# Tuning an antibody against prefoldin subunit 6

The target is prefoldin subunit 6 from Mamiellaceae.

Target sequence: MGSAFKSMQDKLAVESNDFQALQKDLNRSMSNRQQFVQQYNENDMVFKELEKLEEDANVFKLIGPVLIKQDLVEAKSNVGKRLEFITNETERLDKMVKSLENKQETKHREITELQKKVQALAAQQA

Starting antibody Fv, with heavy (HC) and light (LC) chains each numbered sequentially: VH: QVQLQQPGAELVKPGASVKLSCKASGYDTDGIKFNWVKQRPGQGLEWIGNIKSANGDTHYNEKFKNKATLTVDTSSSTAYMQLSSLTSDDSAVYYCANIYSFRFYWGQGTLVTVSA VL: DIVMTQAAPSVPVTPGESVSISCRSSKSVLNGLNLELLYWFLQRPGQSPQLLIYRATDRFSGVPDRFSGSGSGTAFTLRISRVEAEDVGVYYCLQALEPPLTFGAGTKLELK

Predicted starting complex, target first:
């Protein structure tokens, strides 16, 4: 009697641990996406300000305690590249989140089915 | 200043092919996408597809999948669209466009005329 | 495919009036950065399209402030305050959330 019942209990424990691991990965991915949203908004504000400037405007970058003069065209390019990187990474994270959610739903259904089987066996032996 | 340069016109015969160019200037085009749009006289805008400059990855509108082939030359910042097996239905203005930090930049368009 | 609908094919206006142009999408155009990937373009007669509004509400550099975009989800509006003769042309919306990118059919702004 222990073999089949024990085997189901062992599988239930494995699937529950896998479900918890998926939840942890999902939470990390959502946290990373929120950080990208904040970074995007901060850099977008900079990019909009650079777009307003005349070609001969003086632009400075703060490096540590020092202001270093920057070429306006290069400054726009650097901030624009950063915005593109953040956008692409967020798209990757969105696909990952959807994939993790689908896997988690599948695991939830499997765990629910196993719980019913284990409870039914335990009730038969009680 | 982002600029997209396209030749003004192409005259071609039915059944031939044409290769349209779009040269980007005013920024580093690495990691951006070139989009292509068709507009027949008096008609609306139709998206044909796009190509990533960095790796050549493409997406096509199913309507144009067997008509258009997109390529890019990263060293010259130039995208190309080849239109094959031309018919009168292919007579249109073809625009290239770039999306950069969500700003949408248009070329001036190339008028393609398919005439015997 | 996301279908973009501009219900009005044309809108007649008197110079100095304000006008609104509507665009609806068949699904949300919101991306993971909480940005509505909805564009408005003006195509004046004989010209290429030009960008007016990006991300549903952001006015492109050099576009007069009488142009404004609003809306979210699936319903979007371009408003033009105090219409001028130079505003005549066809207005298109576009979604850029996912391929294939899709345009509305256009709304022609005509002076009465």

Every structure and binding change here is a computed prediction, unconfirmed by measurement.

## Trial 1

Does HC R103→Y improve predicted affinity for the target?

Prediction: No, affinity drops. In CDR-H3, HC R103 forms salt bridges with target D44 and E51 and rests against F47. Tyrosine lies against F47 and E51, and HC Y100 also reaches F47, but the salt bridges disappear. Aromatic contact seems a poor substitute for positive charge beside these acids. The starting sequence remains the working design.

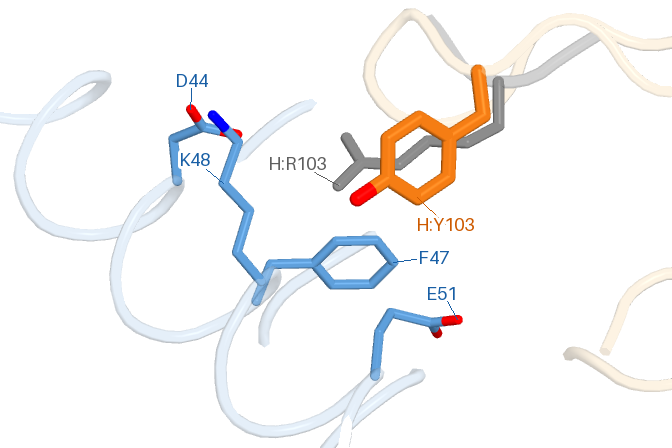
HC R103→Y near target D44, F47, K48 and E51, with the old side chain gray, the new one orange and target residues blue. These views use one predicted model apiece and draw its polar contacts as dashes; a bond that most other predictions lack is treated as absent in the text.

## Trial 2

How should the LC L33→K variant rank against the working design?

Prediction: Far below it. LC L33, in CDR-L1, nestles among target V37, Y40, T87 and T90. The lysine variant cannot be placed reliably, so its contacts are unknown. Burying a charge in this largely nonpolar patch is probably costly. Leucine stays.

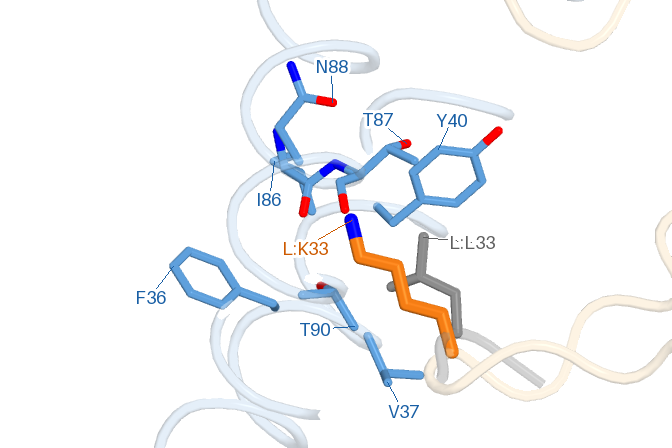
LC L33→K, overlaid on the earlier pose, near target F36, V37, Y40, T87 and T90.

## Trial 3

Suppose HC S101→G + LC Y54→W were present. Would the antibody be a poorer binder?

Prediction: Yes, a poorer one. The backbone of HC S101 hydrogen-bonds to target E84, while framework residue LC Y54 only grazes target K48 and E51. Neither replacement holds a lasting contact. Glycine may loosen CDR-H3, but the two effects cannot be separated. Both mutations are dropped.

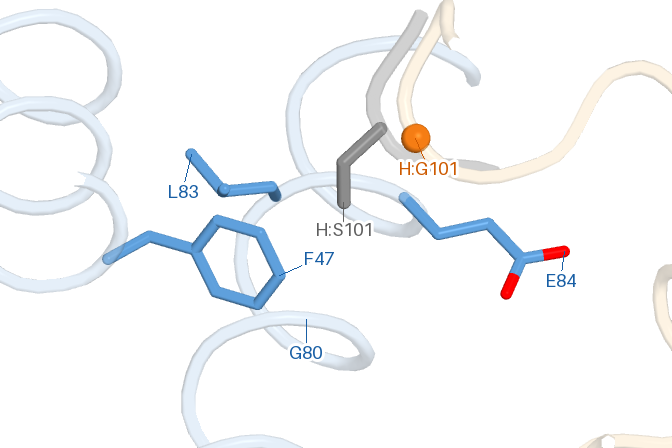
HC S101→G near target F47, G80, L83 and E84.

## Trial 4

Does HC D28→T + LC G32→F improve predicted affinity?

Prediction: Yes, affinity improves. In CDR-H1, threonine still touches target K81 but gives up the aspartate's salt bridge to it. LC G32 offered only a backbone hydrogen bond to target D94. Phenylalanine spreads across M30, R33, T90, L93, D94 and V97, and its backbone bonds to R33 instead. LC N34 gains a hydrogen bond to target R33, while LC L33 loses touch with T87.

The ring covering this partly nonpolar surface is a plausible source of the gain, though neither mutation is tested alone. Both enter the working design.

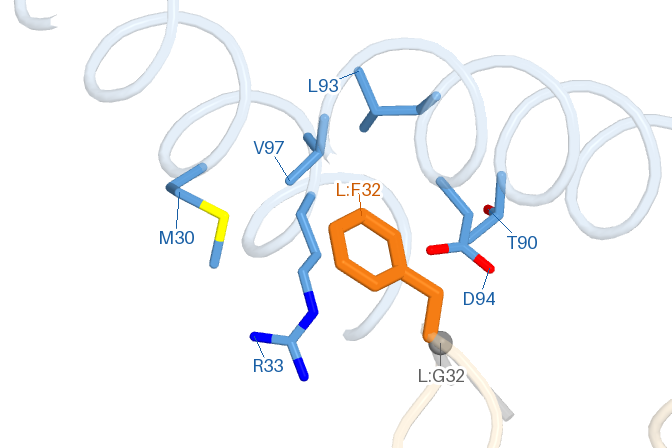
LC G32→F among target M30, R33, T90, L93, D94 and V97.

## Trial 5

Where should HC R103→H + LC F32→W rank against the working design?

Prediction: Far below it. The variant has no dependable modelled arrangement. Histidine, short and mostly neutral, is unlikely to replace the arginine's salt bridges to target D44 and E51. Tryptophan may be too large for the space between target M30 and V97. Either could be responsible, and neither is kept.

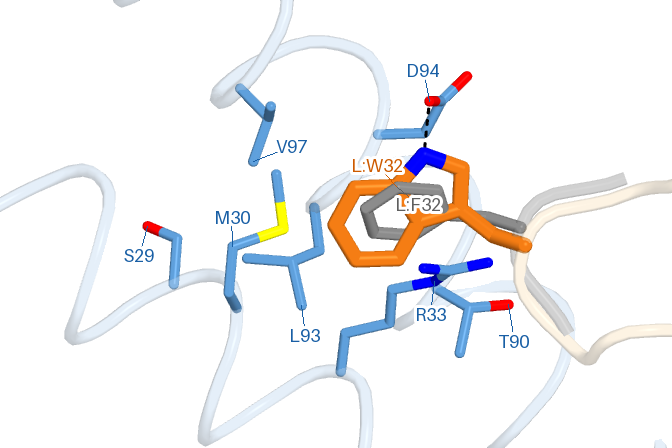
LC F32→W near target M30, R33, T90, L93, D94 and V97.

## Trial 6

Would HC R103→K + LC Y54→R make a poorer binder?

Prediction: Yes, a poorer one. Lysine preserves the charge at HC 103, yet leaves target D44, E51 and F47 and sits near the like-charged K76. LC R54 forms a salt bridge to target E51, which the tyrosine only brushed, and LC F32 loses target T90. The pair appears to shift the antibody, so this does not show how lysine alone would fare. The working design is unchanged.

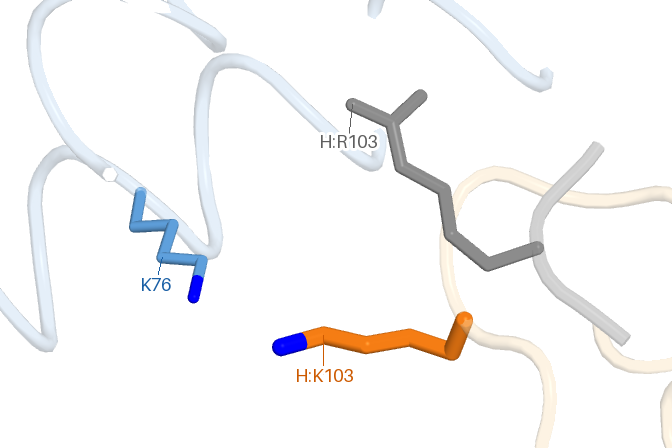
HC R103→K near target K76, with the old binder overlaid on the new pose.

## Trial 7

Is predicted affinity improved by HC Y27→H + LC F32→L?

Prediction: No, affinity drops. HC Y27 lies against target F47, whereas histidine only skims V73 and S77. Leucine at LC 32 keeps the backbone bond to target R33 and contact with T90, L93 and D94, but falls short of M30 and V97. Both smaller side chains give up nonpolar contact, so either may contribute. Neither is carried forward.

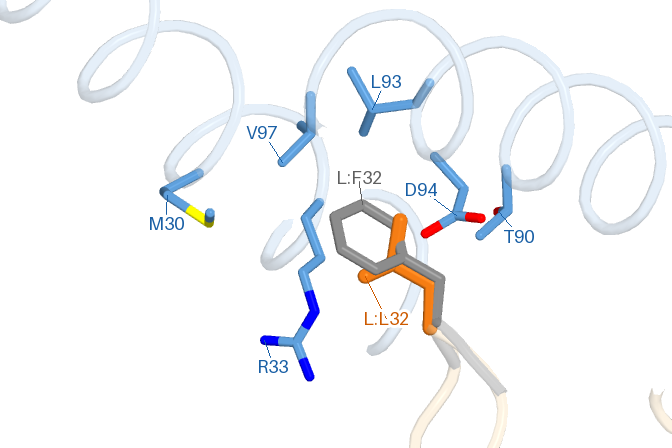
LC F32→L near target M30, R33, T90, L93, D94 and V97.

## Trial 8

How does HC Y100→Q + LC F32→R rank against the working design?

Prediction: Far below it. HC Y100 covers target G80 and E84 and hydrogen-bonds to the backbone of K81; glutamine scarcely reaches E84. Arginine at LC 32 gains a salt bridge to target D94, but sits near positive R33 and loses M30, L93 and V97. The bond from LC N34 to target R33 also goes. Replacing both rings with flexible polar side chains probably sacrifices too much close contact. Both rings stay.

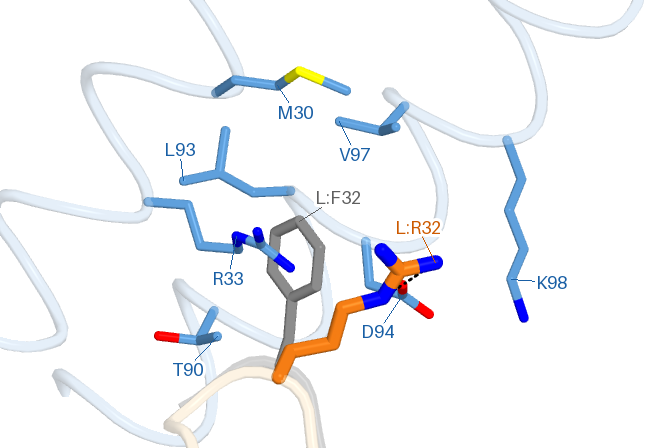
LC F32→R near target M30, R33, L93, D94, V97 and K98.

## Trial 9

Suppose LC L33→W + LC S61→N were present. Would binding suffer?

Prediction: Yes, greatly. LC L33 fits against target F36, V37, Y40 and T90, while LC S61, in CDR-L2, hardly meets target E51. No trustworthy complex emerges for the variant. Crowding by tryptophan is the likelier cause, given the serine's peripheral role, but it is not isolated. The pair is discarded.

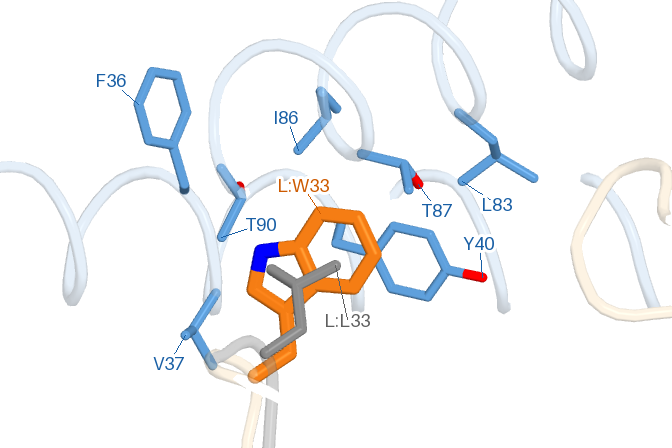
LC L33→W, overlaid on the earlier pose, near target F36, V37, Y40, T87 and T90.

## Trial 10

Does HC T28→S + HC F102→R raise predicted affinity?

Prediction: No, affinity drops sharply. HC T28 touches target K81, and HC F102 leans on target Y40. The variant's position is too uncertain to assign new contacts. Trading an aromatic contact for a charge seems more disruptive than removing threonine's methyl group, although the pairing leaves this open. The working design stands.

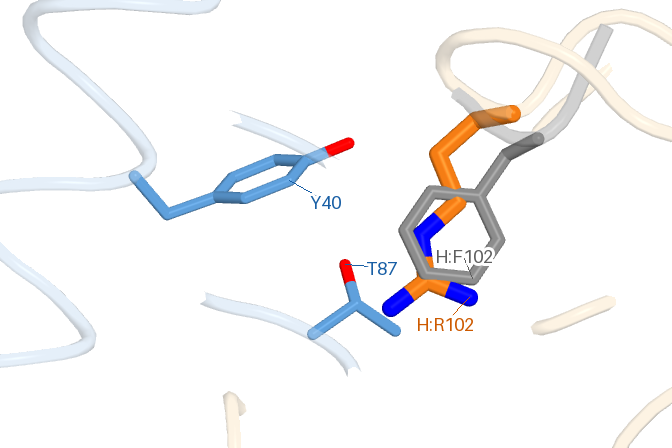
HC F102→R, overlaid on the earlier pose, near target Y40 and T87.

## Trial 11

How should LC F32→R alone rank against the working design?

Prediction: Far below it. Arginine retains the backbone bond to target R33 and adds a salt bridge to D94, but abandons M30, T90, L93 and V97 and brings its charge close to R33. LC L33 also loses target F36. This mutation is sufficient for a large predicted loss, so trial 8 says little about HC Y100→Q. The salt bridge apparently cannot offset repulsion and lost nonpolar contact. Phenylalanine stays.

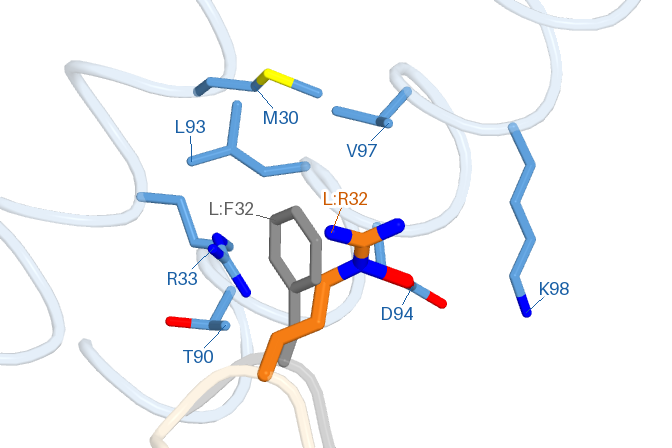
LC F32→R near target M30, R33, T90, L93, D94 and V97.

## Trial 12

Would HC S101→V make the antibody a poorer binder?

Prediction: No, a better one. Serine touches target L83 and bonds to E84 through its backbone. Valine preserves both interactions and adds close contact with F47, G80 and E84. Its branched, nonpolar side chain seems to fill the space better, even though HC R103 loses its salt bridge to target D44. The mutation joins the working design.

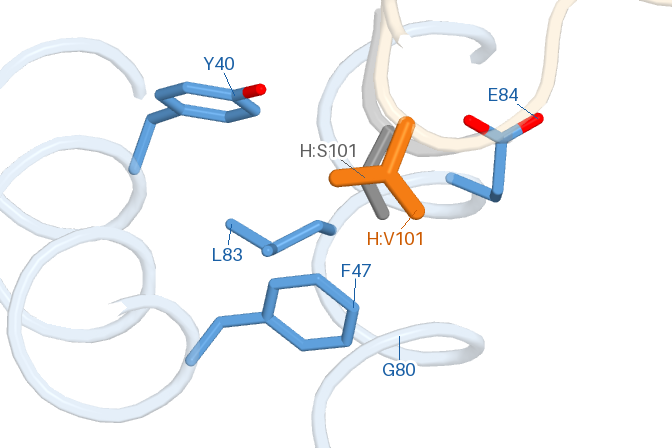
HC S101→V among target Y40, F47, G80, L83 and E84.

## Trial 13

Does LC L35→E improve predicted affinity?

Prediction: No, affinity drops. Like leucine, glutamate rests against target Y40, but it places a negative charge near D44. LC L33 also loses target F36. Repulsion and a poorer match to the aromatic ring are likely explanations. Leucine is retained.

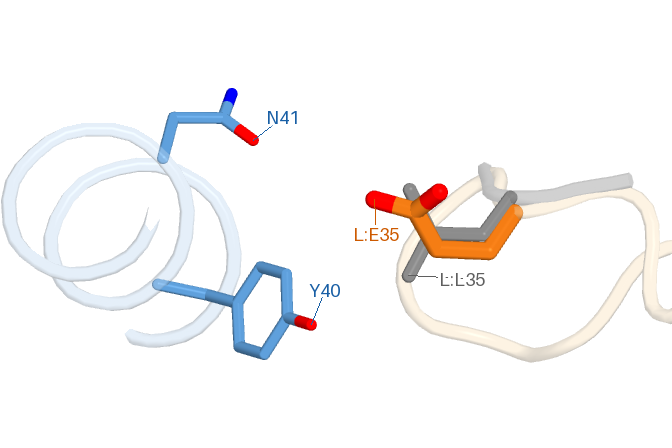
LC L35→E near target Y40 and N41.

## Trial 14

Where should LC Y54→H rank against the working design?

Prediction: About level with it. Tyrosine makes only glancing contact with target K48 and E51, and histidine makes none that persists. LC D58 comes near the like-charged target D44, without evident cost. The tyrosine seems to contribute little, and the working design is unchanged.

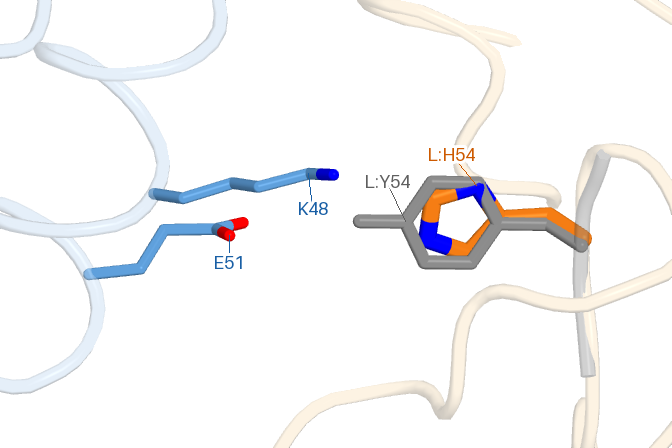
LC Y54→H near target K48 and E51.

## The final design

The best design carries HC D28→T + HC S101→V + LC G32→F. It is predicted to bind far better than the start, with a confidently modelled interface.

Final sequence: VH: QVQLQQPGAELVKPGASVKLSCKASGYTTDGIKFNWVKQRPGQGLEWIGNIKSANGDTHYNEKFKNKATLTVDTSSSTAYMQLSSLTSDDSAVYYCANIYVFRFYWGQGTLVTVSA VL: DIVMTQAAPSVPVTPGESVSISCRSSKSVLNFLNLELLYWFLQRPGQSPQLLIYRATDRFSGVPDRFSGSGSGTAFTLRISRVEAEDVGVYYCLQALEPPLTFGAGTKLELK

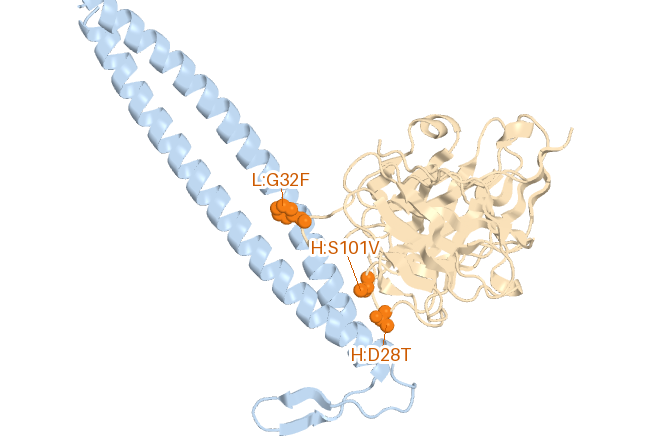
The final complex, with the target pale blue, the binder pale orange and side chains that differ from the start as orange spheres.

## What this target wants

The predictions favor well-fitted nonpolar side chains from CDR-L1 and CDR-H3 against the target's helices. LC 32 suits phenylalanine, spanning target M30, L93 and V97. LC 33 suits leucine against target F36, V37 and Y40. HC 101 suits valine beside target F47 and L83, with its backbone bonded to E84. LC L35 and HC F102 flank target Y40, and HC Y100 covers target G80 and E84, though these rings are only ever replaced alongside another mutation.

Charge is favored where it meets a partner: HC R103 with target E51, and the untested LC R55 and LC D58 with target D44 and K48, respectively. LC 54 tolerates histidine but gains nothing from it.

The predictions argue against positive charge at LC 32 or LC 33, negative charge at LC 35, and giving up arginine at HC 103. Paired mutations also suggest caution with tryptophan at LC 32 or LC 33, leucine at LC 32, and glycine at HC 101.